# Tuning a two-helix minibinder against a sensor histidine kinase

The target is a cyanobacterial sensor histidine kinase, possibly just one domain of it.

Target sequence: MLSLRNFSRLDQSEKKAVNIHEGIESTLLLLNHRLHPKIEIIKKYGNLPPVQCYPAQLNQVFMNILSNGIDALLELDNQNQKQILIKTEVTELETVIITFRDNGDGIDAEIQSKIFDPFFTTKPINKGTGLGLAISHQIIQKHQGNIQLKSEFGYGTEFALEIPIALAVNHKSDT

Starting minibinder, 72 residues: DEDLKDIKINVGMIITQAEELQILVDDLLEAREEGAPEEEIKFYEESLELFAKVFGENASDLIKQIIELLNQ

A model of the two together, with the target as the first chain:
Amino acid sequence: MLSLRNFSRLDQSEKKAVNIHEGIESTLLLLNHRLHPKIEIIKKYGNLPPVQCYPAQLNQVFMNILSNGIDALLELDNQNQKQILIKTEVTELETVIITFRDNGDGIDAEIQSKIFDPFFTTKPINKGTGLGLAISHQIIQKHQGNIQLKSEFGYGTEFALEIPIALAVNHKSDT
Amino acid sequence: DEDLKDIKINVGMIITQAEELQILVDDLLEAREEGAPEEEIKFYEESLELFAKVFGENASDLIKQIIELLNQ
């Protein structure tokens, strides 16, 4: 069940082992007013173990990425079914990959290197500050992870988050 | 300074949540102006209440975090 109070616990100082899919579903619930009925969510969830993270921060990354995909899709004036694919999987390197792909027009190659810059945005000034992807990058780095963009004009946009399943700290004094 | 870096991230989170809250308020205003069905209005109103609670809790937590840092 969705627990929105736990979704927003900013005062937590330690990582917690959480169910990533619950975070994604909570985020979808909060964004439902922008999704239903215009945008179809396609879910391809793998079998994930609990992942150590700062839950509120990681869920905010989900919100930032999904909001960008929603914005891109809602700006389209065509008859095509608007879709966002959400895929999760475990890698052989004991990381999880969380992938968000919209079927919009994609991002111009000239601006793809800039979308993680603070305050960079292609939107009108009253439609966003351009902070979401920059903050998302900072959060993913804090989780010792990586965030990658894959986009081609006319293909859509894909963000892939890769984070370790557990805290990867070598204890050199315990042996 | 790790505490200040965490506060900076959390401030950013509050800003982006405020942006989403603004969109929700605008959607509700538009739905009311267009005379949308009562079910649709209630859907936006319930969503607004839900999101406002999350936003308020995050804002309160950030204030506590800042005050605790300054009282060290």

All structures and binding effects here are model predictions, with no experiment behind them.

On the binder's first helix, Asp6 pairs with target Lys142, Met13 nestles among target Leu10, Ala56, Gln57, Gln60 and Ile139, and Glu20 forms a salt bridge with target Arg34 and a hydrogen bond with Ser67. On the second, Phe43 meets target Asn32 and His33, while Leu50, Phe51 and Val54 cover a hydrophobic patch including target Leu4, Phe7 and Leu30.

Each round changes the parent sequence, the best design so far.

## Round 1: p.Glu20Gln/p.Ser47Glu/p.Phe51Leu/p.Asp61Glu

These changes are predicted to be severely damaging. No reliable pose emerges, so explanations are tentative: Gln20 lacks the charge to pair with target Arg34, and Leu51 offers target Leu30 and Met63 less surface.

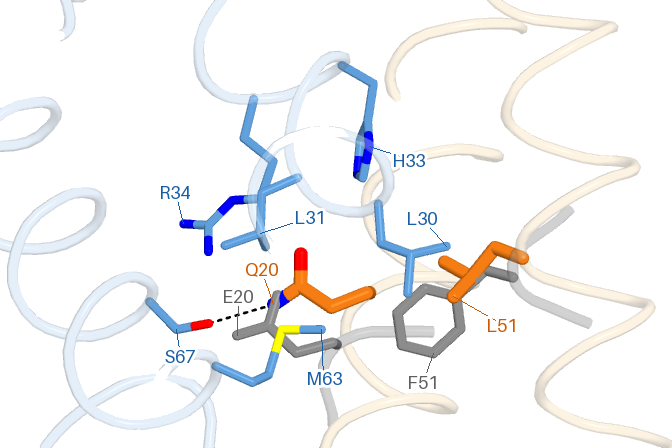
p.Glu20Gln/p.Phe51Leu near target Leu30, Arg34 and Met63, with old side chains gray, new ones orange and target residues blue. Only one of the repeated predictions is pictured each time, with dashes for its possible hydrogen bonds; a bond that most other predictions lack is treated as absent in the text.

## Round 2: p.Thr16Asn/p.Glu20Lys/p.Phe43Ile/p.Glu57Leu

The variant is expected to be a weaker binder. Lys20 loses the links to target Arg34 and Ser67, plausibly through charge repulsion. Ile43 gives up target Asn32, and Leu57 cannot hydrogen-bond to target Ser8. Asn16 gains a bond to target Asn64, but the whole pose shifts.

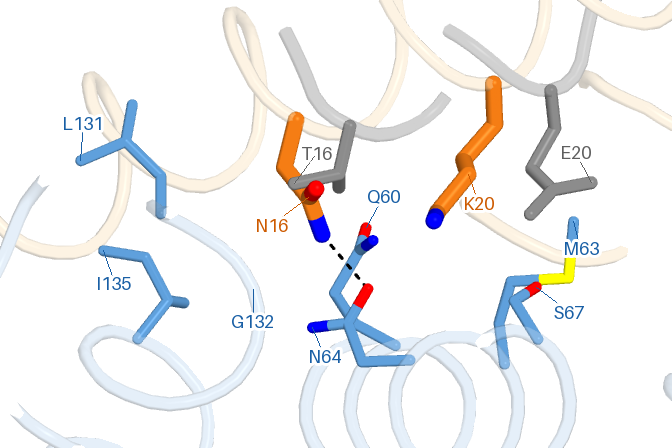
p.Thr16Asn/p.Glu20Lys near target Gln60, Asn64 and Ser67.

## Round 3: p.Phe43Met/p.Tyr44His/p.Leu50Ile/p.Asp61Val

This set is predicted to impair binding. Met43 loses steady contact, and His44 only grazes target His33. Ile50 leaves target Leu4, Leu29 and Leu30, suggesting that shape matters here as well as hydrophobicity.

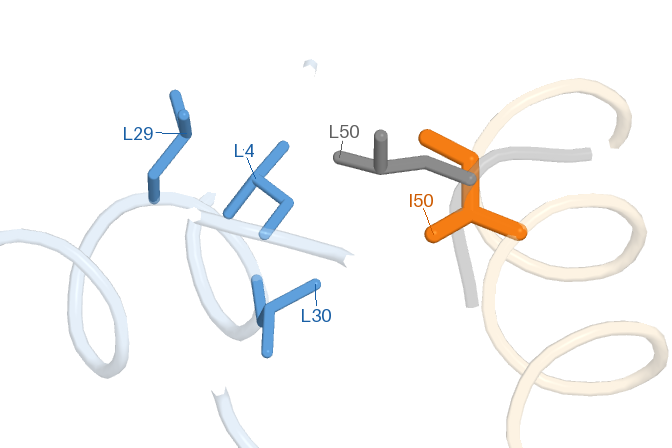
p.Leu50Ile beside target Leu4, Leu29 and Leu30.

## Round 4: p.Phe43Asn/p.Leu50Trp/p.Glu57Lys/p.Asn58Ile

A weaker binder is expected. Bulky Trp50 reaches only target Leu30, while Asn43, Lys57 and Ile58 make no lasting contact. The second helix apparently loses much of its hold.

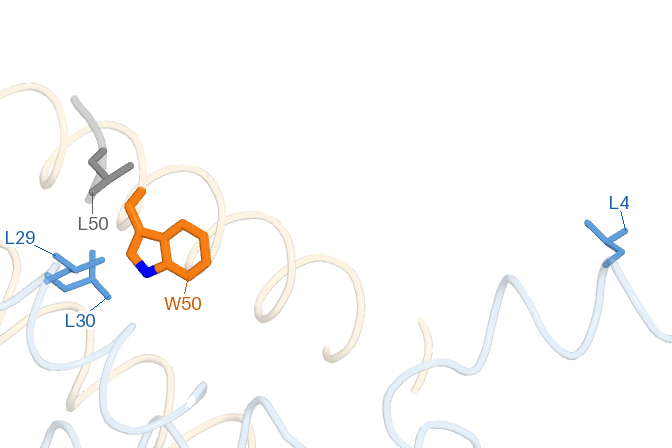
p.Leu50Trp beside target Leu4, Leu29 and Leu30.

## Round 5: p.Asp6Tyr/p.Phe43Leu/p.Ser47Ala/p.Asp61Gln

The combination is predicted to be damaging. Tyr6 trades the salt bridge with target Lys142 for hydrogen bonds to the backbone of target Asp11 and Gln12. Ala47 settles against target His33, but Leu43 only brushes the target.

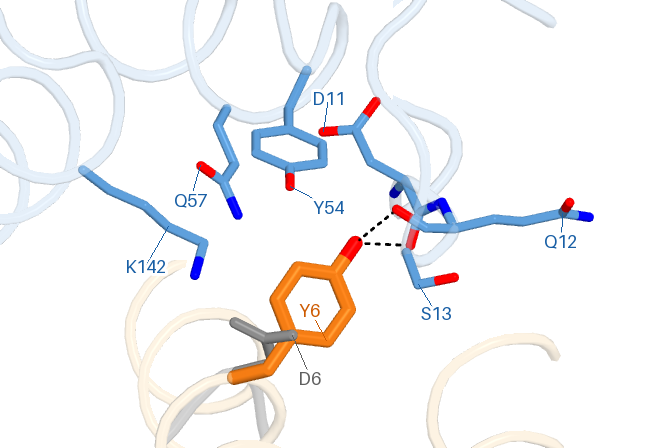
p.Asp6Tyr near target Asp11, Gln12 and Lys142.

## Round 6: p.Glu19Pro/p.Gln22His/p.Phe51Tyr/p.Glu57Gln

Binding is predicted to be impaired. Glu19 hydrogen-bonds to both the side chain and backbone of Thr129 in a target loop; proline does neither and may strain the helix. Tyr51 keeps phenylalanine's partners, and His22 stays peripheral. A new salt bridge from binder Asp26 to target Lys127 seems insufficient compensation.

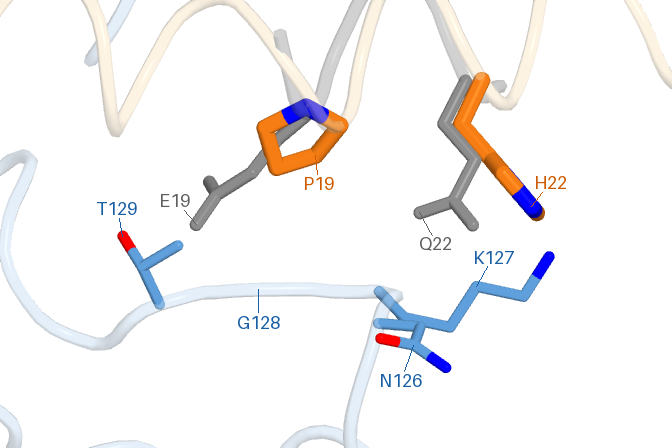
p.Glu19Pro/p.Gln22His beside target Asn126, Lys127, Gly128 and Thr129.

## Round 7: p.Met13Asn/p.Thr16Gln/p.Glu20Ala/p.Glu57Tyr

This variant is expected to be a far weaker binder, and its placement is uncertain. Asn13 probably suits methionine's partly hydrophobic pocket poorly, and Ala20 cannot bond to target Arg34 or Ser67.

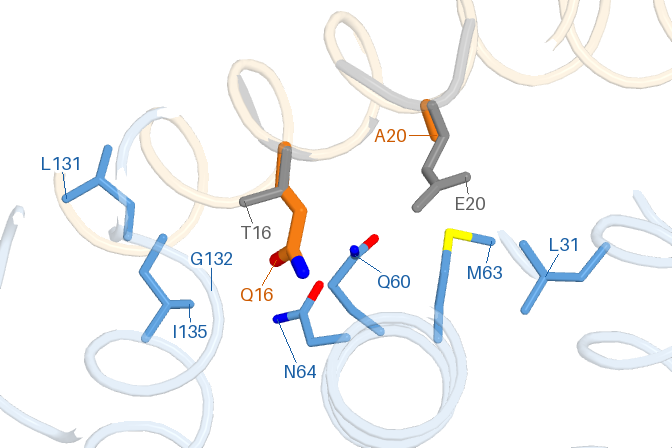
p.Thr16Gln/p.Glu20Ala, laid onto the parent's pose, near target Gln60, Met63 and Asn64.

## Round 8: p.Ile9Val/p.Ser47Asn/p.Leu50Met/p.Val54Asn

Heavy damage to binding is predicted, with no dependable pose. Asn54 would put a polar amide against target Leu4 and Phe7, and Val9 would shorten the reach toward target Ile139. Either could contribute.

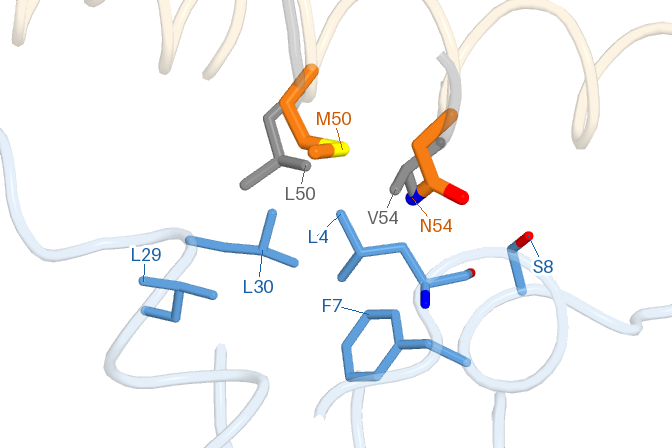
p.Leu50Met/p.Val54Asn, overlaid on the parent's pose, near target Leu4, Phe7 and Leu30.

## Round 9: p.Asn10Gln/p.Glu20Leu/p.Leu24Tyr/p.Tyr44Phe

Together these are predicted to impair binding. Leu20 still touches target Met63 but forfeits both polar partners. Tyr24 adds a hydrogen bond to the backbone of target Leu30, yet binder Phe51 comes away from target Leu30 and Met63.

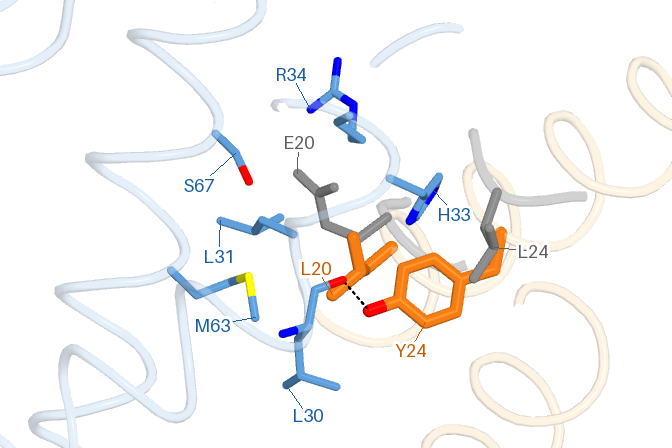
p.Glu20Leu/p.Leu24Tyr near target Leu30, His33, Arg34 and Met63.

## Round 10: p.Glu20Gln/p.Leu24Thr/p.Ser47Asn/p.Asn58Tyr

A much weaker binder is expected, and the model cannot place it reliably. Position 20 again loses its charge, while Thr24 offers target His33 less hydrophobic surface. Neither effect is isolated.

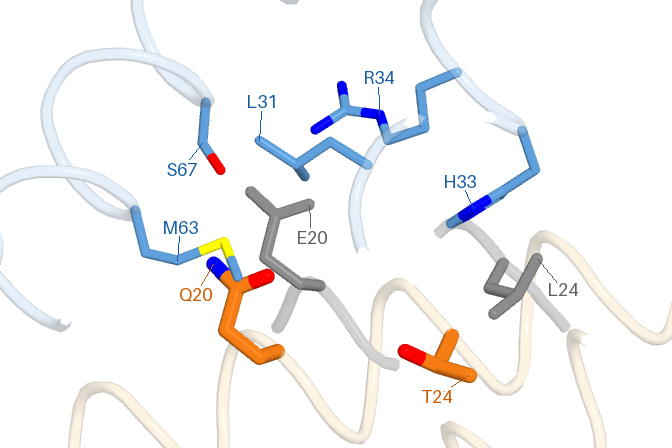
p.Glu20Gln/p.Leu24Thr near target His33, Arg34 and Ser67.

## Round 11: p.Lys8Ser/p.Met13Ile/p.Glu57Lys/p.Asp61Ser

These changes are predicted to be advantageous, and the variant becomes the parent sequence. Ser61 hydrogen-bonds to target Asp11, where aspartate had brought two negative charges together. Ile13 keeps methionine's partners except target Ala56, and Lys57 rests against target Ser8. The binder's own Ser8 makes no steady contact.

Binder Asp6 and Asn10 gain hydrogen bonds to target Gln57 and the Leu10 backbone, respectively. Relieved repulsion may help, but valine and glutamine also removed the charge at 61 in losing sets, so credit stays with the group.

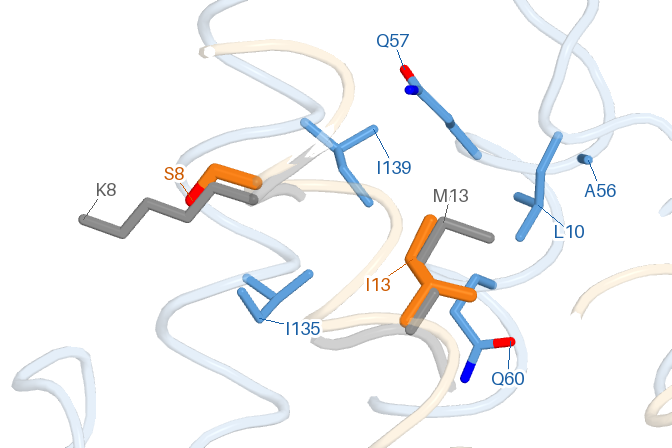
p.Met13Ile/p.Lys8Ser, with target Leu10, Gln57, Gln60 and Ile139.

## Round 12: p.Asp3Glu/p.Thr16Ala/p.Glu49Lys/p.Leu69Tyr

This set is predicted to improve binding and is carried into the parent sequence. The contacts do not clearly explain why. Ala16 surrenders a hydrogen bond to target Gln60 and contact with Leu131, and the other changed residues have no steady target partners. Binder Glu20 newly touches target Leu31, so the smaller residue at 16 may let the helix settle differently.

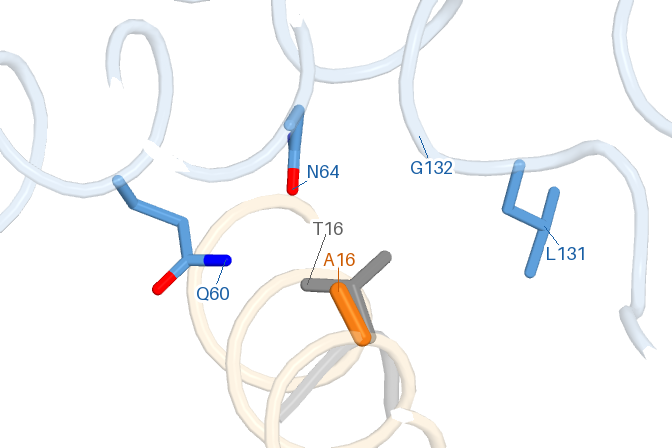
p.Thr16Ala near target Gln60, Asn64 and Leu131.

## Round 13: p.Ala16Ile/p.Glu20Ser/p.Ile23Phe/p.Leu50Phe

The changes are predicted to be strongly damaging. Ile16 gains target Leu131 and Ile135, and Phe50 spreads over the target's N-terminal residues. However, Ser20 loses steady contact and Phe23 leaves target Arg34 for Lys127. Added hydrophobic contact apparently cannot offset these losses.

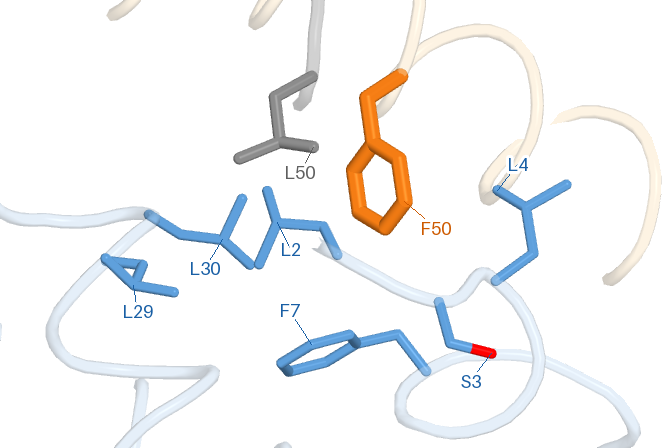
p.Leu50Phe among target Leu2, Leu4, Phe7 and Leu30.

## Round 14: p.Ile13Thr/p.Tyr44Gln/p.Val54Glu/p.Lys57Tyr

Binding is predicted to suffer greatly. Smaller, more polar Thr13 loses target Gln57 and Ile139. Glu54 loses target Phe7 and only skims Leu4, as might be expected of a charge at a hydrophobic patch. Tyr57 does gain a hydrogen bond to target Asp11.

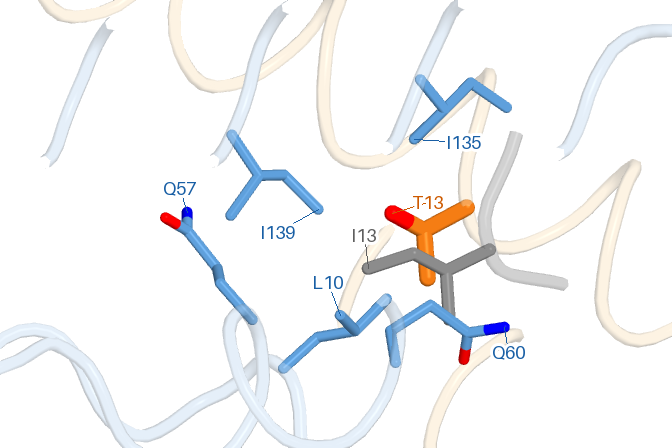
p.Ile13Thr near target Leu10, Gln57, Gln60 and Ile139.

## Round 15: p.Glu20Lys/p.Phe43Met/p.Phe51Leu/p.Asn58Lys

The result is expected to be a far weaker binder, without a trustworthy pose. Lys20 would face positively charged target Arg34, two aromatic contacts are replaced, and Lys58 may lose the parent's hydrogen bond to the target Phe7 backbone.

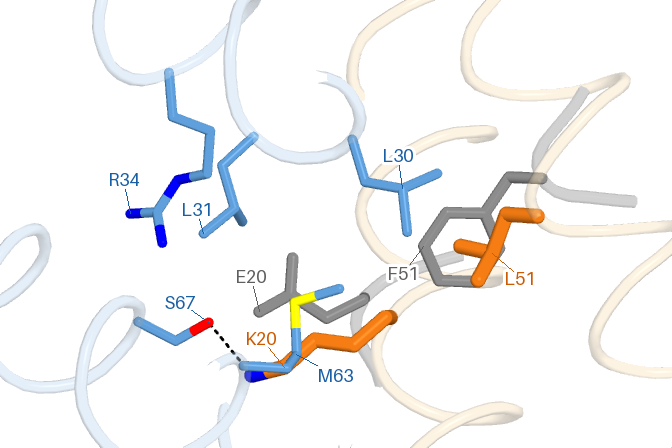
p.Glu20Lys/p.Phe51Leu near target Leu30, Arg34 and Met63.

## Round 16: p.Ile23Phe/p.Leu24Val/p.Tyr44Asp/p.Leu50Phe

This combination is predicted to impair binding sharply. Phe23 stays on target Arg34, but Val24 and Asp44 make only glancing contact with target His33. Phe50 again extends its contacts while binder Asp6 loses its bond to target Gln57, hinting that the ring may displace the binder.

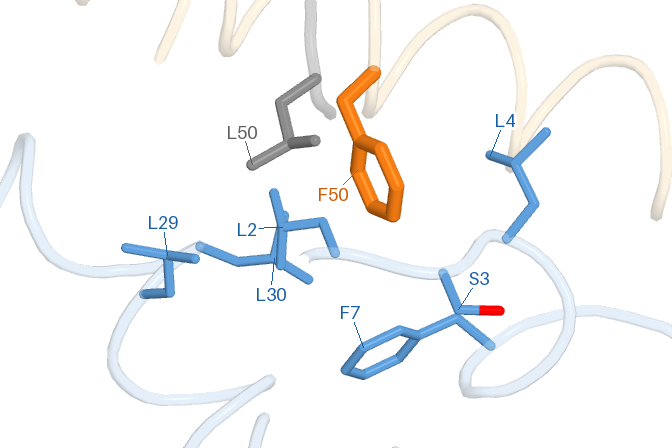
p.Leu50Phe beside target Leu2, Ser3, Leu4, Phe7 and Leu30.

## The resulting design

The best design combines the changes of rounds 11 and 12. It has a confidently modelled interface and is expected to be a far stronger binder than the start.

Final sequence: DEELKDISINVGIIIAQAEELQILVDDLLEAREEGAPEEEIKFYEESLKLFAKVFGKNASSLIKQIIEYLNQ

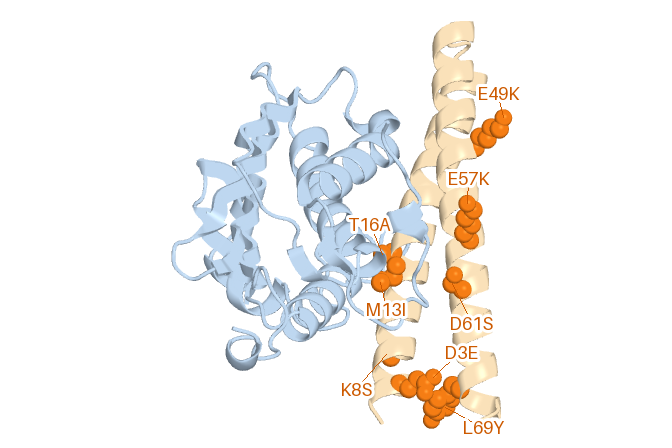
The final complex, with the target pale blue, the binder pale orange and side chains that differ from the start as orange spheres.

## What this target wants

Changes always came in groups, so these preferences are inferred. The predictions favor glutamate at binder position 20, facing target Arg34 and Ser67; every set replacing it fared worse. They also favor keeping Asp6 opposite target Lys142, Glu19 at the Thr129 loop and Asn58 beside target Phe7 and Ser8.

Hydrophobic contacts appear to need the right shape: isoleucine or methionine at 13, with Leu50, Phe51 and Val54 over the target's Leu4, Phe7 and Leu30 patch. Binder Leu24, Phe43 and Tyr44 cover target His33. Small residues are accommodated at 16 and 61, with Ser61 bonding to target Asp11.

The predictions argue against polar residues at 13 or 54, bulky aromatics at 50, proline at 19 and losing the ring at 43. Above all, they disfavor trading the salt bridge to target Arg34 for extra hydrophobic contact.